User: How does this starting antibody Fv sit on its target, an intercellular adhesion molecule 3-like protein from Pelecaniformes?

Target: RPVPCRVSISPQEPTVEFGTSLLLNCTSTCRNYSQLNWEVSTTKMGTRGPGWVSLNIPNVTDWSLKIHCFGIFGAQRDISTTILRAY

Starting design: VH: QVHLVQSGSELKKPGASVKVSCKASGYSSDSNFVKWVRQAPGQGLEWMGWILPNDSVTAYAQGFTGRFVFSLDTSVDTAFLEISSLKTEDTGIYYCATNYDDDEDSVQSFFLSLGVWGRGTLVTVSS VL: QSVLTQPPSASGTPGQSVNISCSGSSSNDGFLFVYWYQQLPGTAPKLLIYRDDNRPSGVPDRFSGSKSDTSASLAISGLRSEDEADYYCATIDAKNFDTLFGGGTKLTVL

Predicted complex (target, then binder):
């Protein structure tokens, strides 16, 4: 049987100095997704390639920020969630 | 700006079928969900589900897994909702909606919101 | 499976501020962000607030969203008669990506 598709955020426990930028990456174990995307409540930028999508937060002004990455693999869905903490 | 143009109102008898269209005008991305929402007379918004283009991946909310079929014709940027074996309780306004991001300018998370709505199609089922 | 609770009605007078609450009973792990929709009488809903507290272009800044651990709020300052509408909060179920609507709040401007 095929191994389930998964998405992963790196770094897994992101921390950043308040007011500075942070780069995250989301990777998928499968290439045949119809969606591989971030969901976050702040302004974001980044790039994408085969099996991955990056997220650049250029000016972190939240002390904590919930960040999701999700993938849709036919009937299967997967989501990875982390909390960015500023110090 | 994308606009969603829905087909006109329908008057049907119980047992009939109806097919509501939702045409995107302006730029349309293959990665945008087309989402369907029902509103019965005097009631709130009721989630029906969504379809993604290209892969024809669908998801139906509970209660909409039988007589309700989403489809998509990407050659004309038009989504369809077909309801078979119509019942009087199917009377309501059927909205299509999408979230609209421009992938060309930046990496966008999908707004899993309903950012662009059609005007709705009133379907009346009456004997 | 939606567990978002809104008051069925709210009211205020022109110039006043009003808050519309949206509370959930499920764990924080199961839902994504909160969204607000305005439905003027006889019209389609319109996105008012996305991802907890963001305003789309064209939404006046007198509309604001906020969220705590278990609830969200839509605040409308400088209330106007044209704000008389139904307001719906919504979230996204993280397991199946369904939208979960609240029951709606009918705002009357007296």
């Amino acid at each position: 049987r095929p191994v389930p598709c998964r998405v992963s955020i790196s770094p897994q426990e992101p921390t950043v100095e308040f007011g500075t930028s942070l780069l995250l990456n989301c990777t998928s174990t499968c290439r045949n997704y119809s969606q591989l995307n971030w969901e976050v409540s702040t302004t974001k930028m980044g790039t994408r390639g085969p099996g991955w999508v990056s997220l650049n937060i250029p000016n972190v002004t939240d002390w904590s920020l919930k960040i999701h990455c999700f993938g849709i693999f036919g009937a299967q869905r997967d989501i990875s969630t982390t909390i960015l903490r500023a110090y | 700006q994308v606009h969603l143009v829905q087909s006109g109102s329908e008057l049907k008898k119980p047992g009939a079928s109806v097919k509501v269209s939702c045409k995107a005008s302006g730029y349309s991305s293959d990665s945008n969900f087309v989402k369907w929402v029902r509103q019965a007379p005097g009631q709130g918004l009721e989630w029906m589900g969504w379809i993604l283009p290209n892969d024809s991946v669908t998801a139906y909310a509970q209660g909409f897994t039988g007589r309700f079929v989403f489809s998509l014709d990407t050659s004309v940027d038009t989504a369809f909702l077909e309801i078979s074996s119509l019942k009087t309780e199917d009377t309501g306004i059927y909205y299509c909606a999408t979230n609209y991001d421009d992938d060309e300018d930046s990496v966008q998370s999908f707004f899993l919101s309903l950012g662009v709505w059609g005007r709705g199609t009133l379907v009346t089922v009456s004997s | 499976q939606s567990v978002l609770t809104q008051p069925p009605s709210a009211s205020g007078t022109p110039g006043q501020s009003v808050n519309i609450s949206c509370s959930g009973s499920s764990s924080n792990d199961g839902f994504l962000f909160v969204y607000w929709y305005q439905q003027l009488p006889g019209t389609a809903p319109k996105l008012l607030i996305y991802r907890d507290d963001n305003r789309p272009s064209g939404v006046p800044d007198r509309f604001s969203g906020s969220k705590s651990d278990t609830s969200a709020s839509l605040a409308i300052s400088g209330l106007r008669s044209e704000d008389e509408a139904d307001y719906y909060c919504a979230t996204i179920d993280a397991k199946n990506f369904d939208t979960l609507f609240g029951g709606g709040t009918k705002l009357t401007v007296l």

Advisor: All structures and binding effects here are predicted, not measured. Numbering is sequential along each chain; binder residues carry VH or VL, and unmarked residues are the target's.

VH Phe33, VH Trp50, VH Leu52 and VL Phe97 surround Ile72. VH Leu112 lies against Phe70 and Glu39, which also accepts a hydrogen bond from VL Tyr35. This design is our initial reference.

User: What does VH Leu52Phe/Leu112Thr do?

Advisor: VH Leu52 contacts Gln35 and Ile72; VH Leu112 contacts Glu39 and Phe70. The pair is predicted to be harmless. The phenylalanine rests on Ser34 and the threonine only grazes Glu39, so neither leucine seems essential.

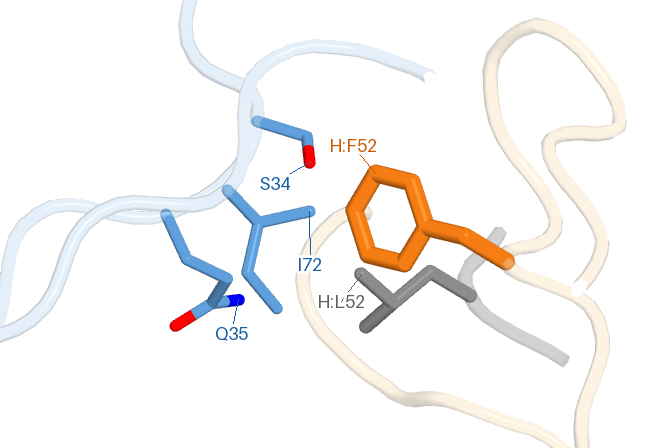
VH Leu52Phe near Ser34, Gln35 and Ile72, with the old side chain gray, the new orange and target residues blue. Here and below, any dashes link polar atoms that lie close in one sampled model; a bond that most other predictions lack is treated as absent in the text.

User: And VH Trp50Glu/Phe110Asn?

Advisor: VH Trp50 lies against Ile72 and Arg77, while VH Phe110 brushes Glu39. Predicted affinity holds steady. The glutamate forms a salt bridge with Arg77, perhaps offsetting lost packing; the asparagine makes no lasting contact.

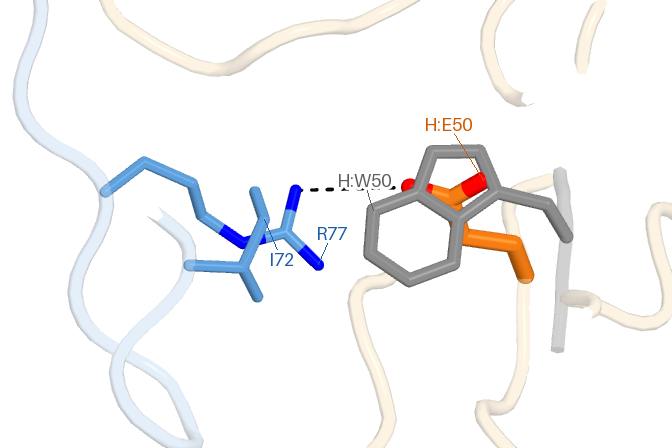
VH Trp50Glu with Ile72 and Arg77.

User: What about VH Val107Leu/VL Tyr35Pro/VL Asn96Met?

Advisor: VH Val107 contacts Gly46 and Val53, VL Tyr35 bonds to Glu39, and VL Asn96 skims Arg77. Predicted affinity decreases, and no reliable pose emerges. Proline cannot supply tyrosine's hydrogen bond, a plausible cause, though any of the three could contribute.

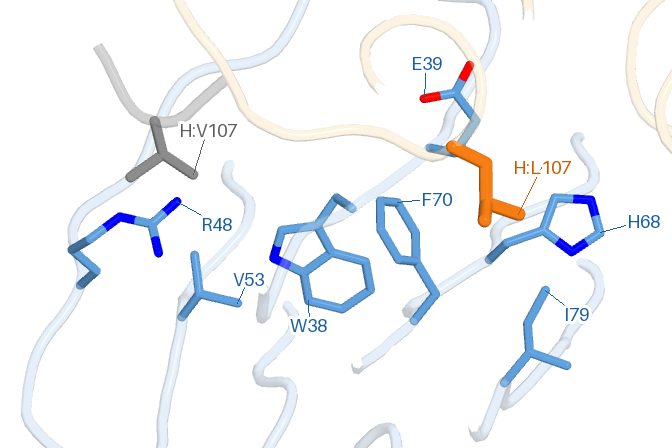
VH Val107Leu overlaid on the reference pose, near Trp38, Arg48 and Val53.

User: How does VH Gln108Tyr/Phe110Thr fare?

Advisor: VH Gln108 lightly touches Asn37 and Lys44, and VH Phe110 grazes Glu39. Predicted affinity is essentially unchanged. The tyrosine reaches Val40, Lys44, Met45 and Leu55 and bonds to the Met45 backbone, while the threonine has no stable partner. The contacts do not explain why this gains nothing.

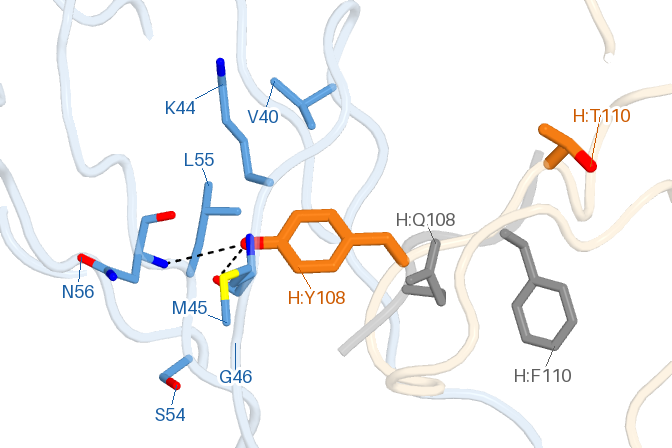
VH Gln108Tyr/Phe110Thr near Val40, Lys44, Met45 and Leu55.

User: What happens with VH Trp50Asp/VH Ser109Lys/VL Asn28Tyr?

Advisor: VH Trp50 covers Ile72 and Arg77, VH Ser109 skims Asn37 through Val40 and Lys44, and VL Asn28 has no steady contact. The set is predicted to be harmless. The lysine meets Gln35 and Asn37 and pairs backbones with Trp38, possibly compensating for an aspartate that hardly reaches Arg77. The tyrosine stays unengaged.

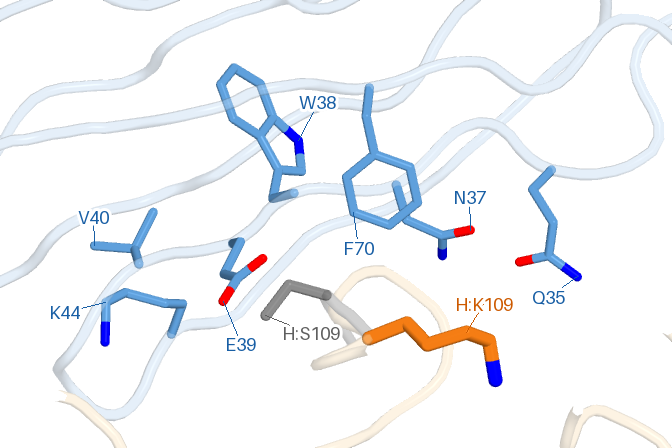
VH Ser109Lys near Gln35, Asn37 and Trp38.

User: And VH Phe110Tyr/VL Phe97Ile?

Advisor: VH Phe110 brushes Glu39; VL Phe97 lies against Phe70, Ile72 and Arg77. Predicted affinity stays level. The tyrosine only grazes Glu39 and Lys44. The isoleucine keeps Phe70 and Arg77, suggesting a smaller hydrophobic side chain suffices there.

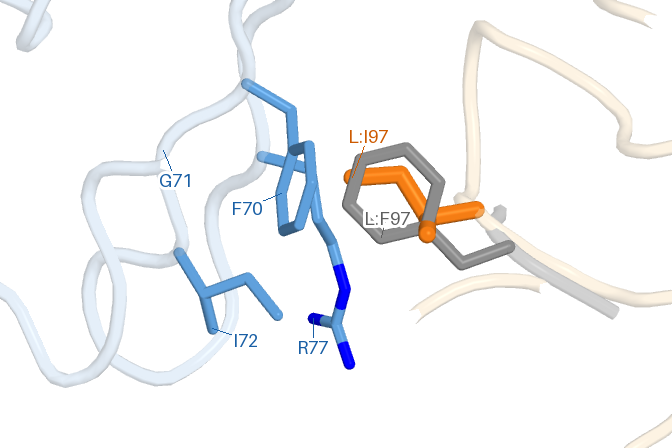
VL Phe97Ile with Phe70, Ile72 and Arg77.

User: What about VH Trp50Leu/VL Tyr35Lys?

Advisor: VH Trp50 contacts Ile72 and Arg77, and VL Tyr35 bonds to Glu39. Predicted affinity decreases sharply, with no dependable pose. Earlier rounds tolerate losing the tryptophan, so suspicion falls on losing the tyrosine, whose ring may position its hydrogen bond as flexible lysine cannot.

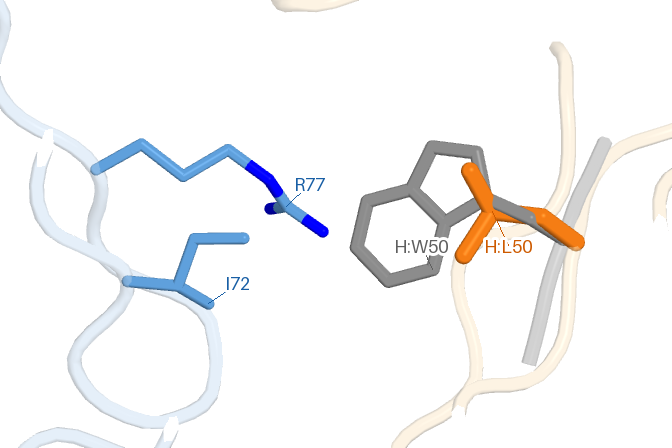
VH Trp50Leu with Ile72 and Arg77.

User: What does VL Leu32Gln/Asn96Ile/Phe97Tyr do?

Advisor: VL Leu32 rests on Ile79, VL Asn96 skims Arg77, and VL Phe97 contacts Phe70, Ile72 and Arg77. The combination is predicted to be very harmful, and its placement is uncertain. Glutamine and tyrosine may bring unsatisfied polar groups onto a largely hydrophobic patch.

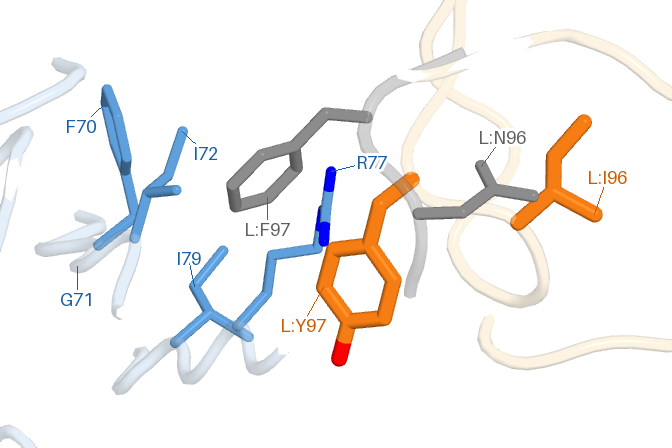
VL Phe97Tyr/Asn96Ile overlaid on the reference pose, near Phe70, Ile72, Arg77 and Ile79.

User: And VH Ser109Trp/Leu112Lys?

Advisor: VH Ser109 lightly touches Trp38 and its neighbors; VH Leu112 contacts Glu39 and Phe70. There is a large decrease in predicted affinity, and the model finds no convincing pose. Rigid tryptophan may not fit where flexible lysine does, or a charge beside Phe70 may be costly.

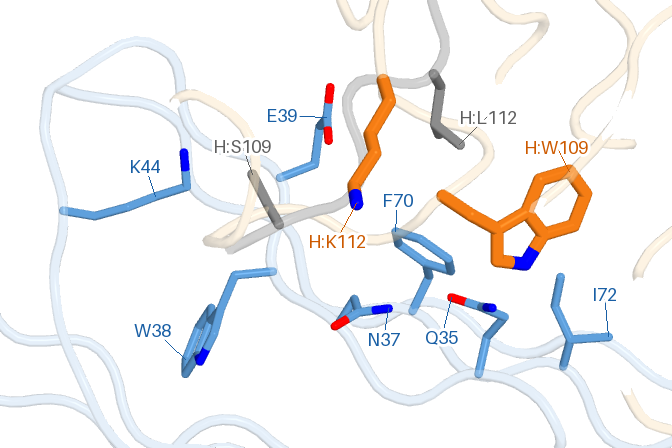
VH Ser109Trp/Leu112Lys overlaid on the reference pose, near Trp38, Glu39 and Phe70.

User: How about VH Leu52His/VL Arg51Gln/VL Phe97Tyr?

Advisor: VH Leu52 contacts Gln35 and Ile72, and VL Phe97 contacts Phe70, Ile72 and Arg77. VL Arg51 lies along Glu39 to Ser41, bonding to the Val40 backbone. These replacements are predicted to be harmful, leaving the pose unresolved. Losing positive charge near Glu39 may matter, as may the recurring VL Phe97Tyr.

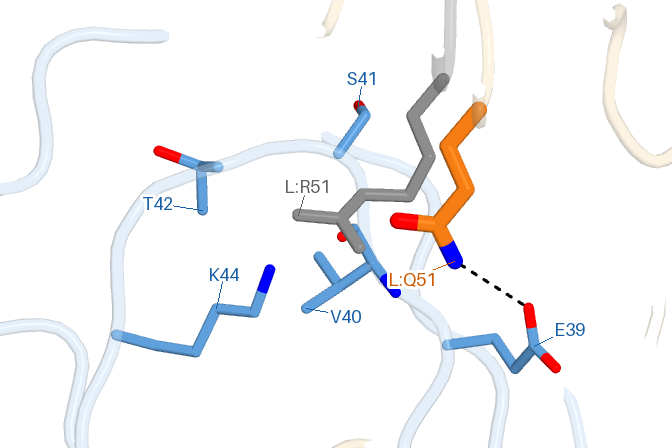
VL Arg51Gln near Glu39, Val40 and Ser41.

User: What happens with VH Asp55Thr/Phe111Ala?

Advisor: VH Asp55 rests on Ser34, and VH Phe111 grazes Glu39. Predicted affinity barely moves, so the starting design remains the reference. The threonine skims Ser34 and the alanine skims Glu39 and Phe70; both positions seem peripheral in this pose.

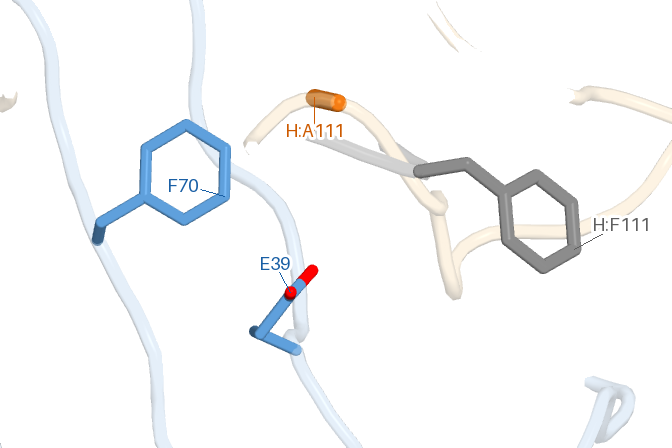
VH Phe111Ala with Glu39 and Phe70.

User: And VH Gln108Thr/Leu112Phe?

Advisor: VH Gln108 brushes Asn37 and Lys44; VH Leu112 contacts Glu39 and Phe70. Predicted affinity increases greatly, and this becomes the reference. The threonine settles against Trp38, and the phenylalanine keeps both of leucine's partners, perhaps covering Phe70 better. Backbone hydrogen bonds appear from VH Ser106 to Arg48 and VL Asn96 to Arg77. Neither replacement can be credited alone.

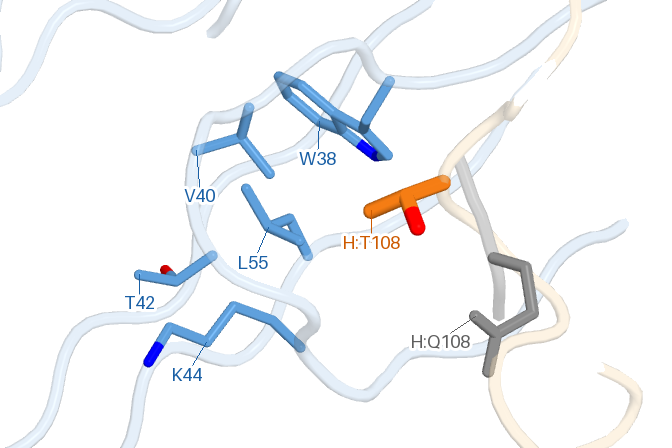
VH Gln108Thr near Trp38, Val40 and Lys44.

User: What about VH Phe33Ile/VH Leu52Trp/VL Phe97Glu?

Advisor: In this reference, VH Phe33 contacts Gln35, VH Leu52 grazes Ser34, and VL Phe97 spans Phe70, Ile72, Arg77 and Ile79. The trio is predicted to be strongly harmful, with no trustworthy pose. Burying glutamate among hydrophobic residues probably costs more than nearby Arg77 repays, though the VH replacements may contribute.

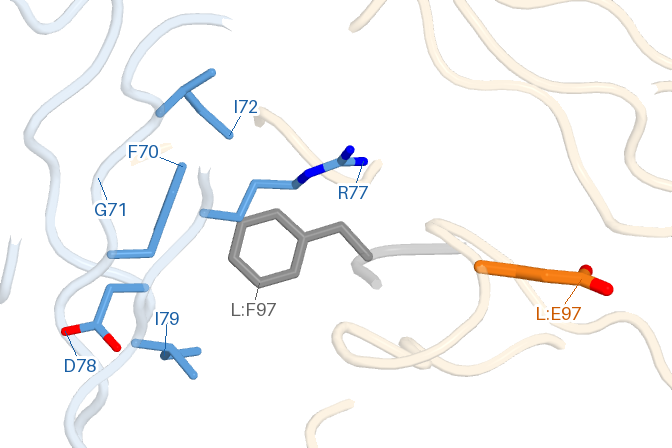
VL Phe97Glu overlaid on the reference pose, near Phe70, Ile72, Arg77 and Ile79.

User: How does VH Asp105Ser/Phe110His fare?

Advisor: VH Asp105 just touches Lys44, and VH Phe110 now has no steady contact. The pair is predicted to be helpful and becomes the reference. The serine and VH Thr108 both bond to the Lys44 backbone, and VL Arg51 bonds to Thr43. The histidine stays unengaged. Serine's hydroxyl may suit this loop because it can donate a hydrogen bond, unlike charged aspartate.

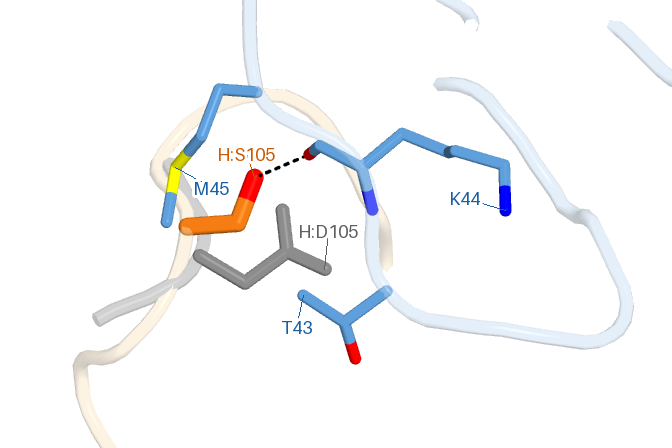
VH Asp105Ser with Thr43, Lys44 and Met45.

User: And VH Asn32His/VH Glu104Gln/VL Phe33Leu?

Advisor: VH Asn32 has no stable partner, VH Glu104 skims Thr43 and Met45, and VL Phe33 contacts Glu39, Val40, Ser41 and His68. Predicted affinity increases, and all three are kept. The histidine makes no lasting contact, the glutamine grazes Met45, and the leucine retains all but His68. VL Asp52 gains Ser41, while VH Thr108 trades its hydrogen bond for packing on Lys44. These shifts do not clearly explain the gain.

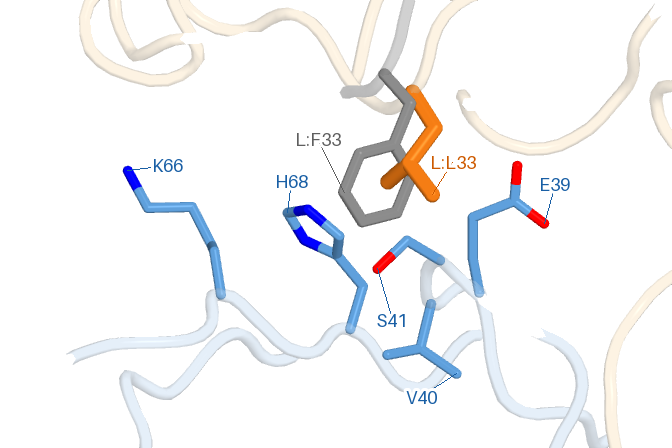
VL Phe33Leu near Glu39, Val40, Ser41 and His68.

User: Which design is best overall, and what does this target want?

Advisor: That last one, whose predicted affinity is far above the start's, with a confidently modelled interface. It carries VH Asn32His/Glu104Gln/Asp105Ser/Gln108Thr/Phe110His/Leu112Phe and VL Phe33Leu.

Final design: VH: QVHLVQSGSELKKPGASVKVSCKASGYSSDSHFVKWVRQAPGQGLEWMGWILPNDSVTAYAQGFTGRFVFSLDTSVDTAFLEISSLKTEDTGIYYCATNYDDDQSSVTSHFFSLGVWGRGTLVTVSS VL: QSVLTQPPSASGTPGQSVNISCSGSSSNDGFLLVYWYQQLPGTAPKLLIYRDDNRPSGVPDRFSGSKSDTSASLAISGLRSEDEADYYCATIDAKNFDTLFGGGTKLTVL

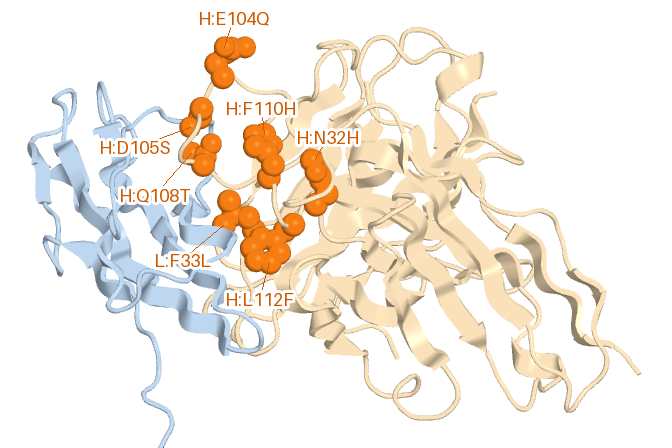
The final complex, target pale blue and binder pale orange, with side chains that differ from the start as orange spheres.

The predictions favor hydrophobic cover for Phe70, Ile72 and Ile79, supplied by VH Phe33, VH Phe111, VH Phe112, VL Leu32 and VL Phe97. Around Glu39, they favor keeping the hydrogen-bonding VL Tyr35 and the positive VL Arg51. VH Val107 and VH Ser109 pair backbones with Trp38, while small hydroxyl side chains at VH 105 and VH 108 suit the Lys44 loop. VL Asp53 and VL Asn54 add hydrogen bonds at Thr42 and Thr43. VH 110 accepts varied side chains.

They disfavor polar or charged replacements at VL 32 and VL 97, losing VL Tyr35 or VL Arg51, and tryptophan at VH 109 together with lysine at VH 112. Every round combines replacements, so these preferences for individual positions remain inferences.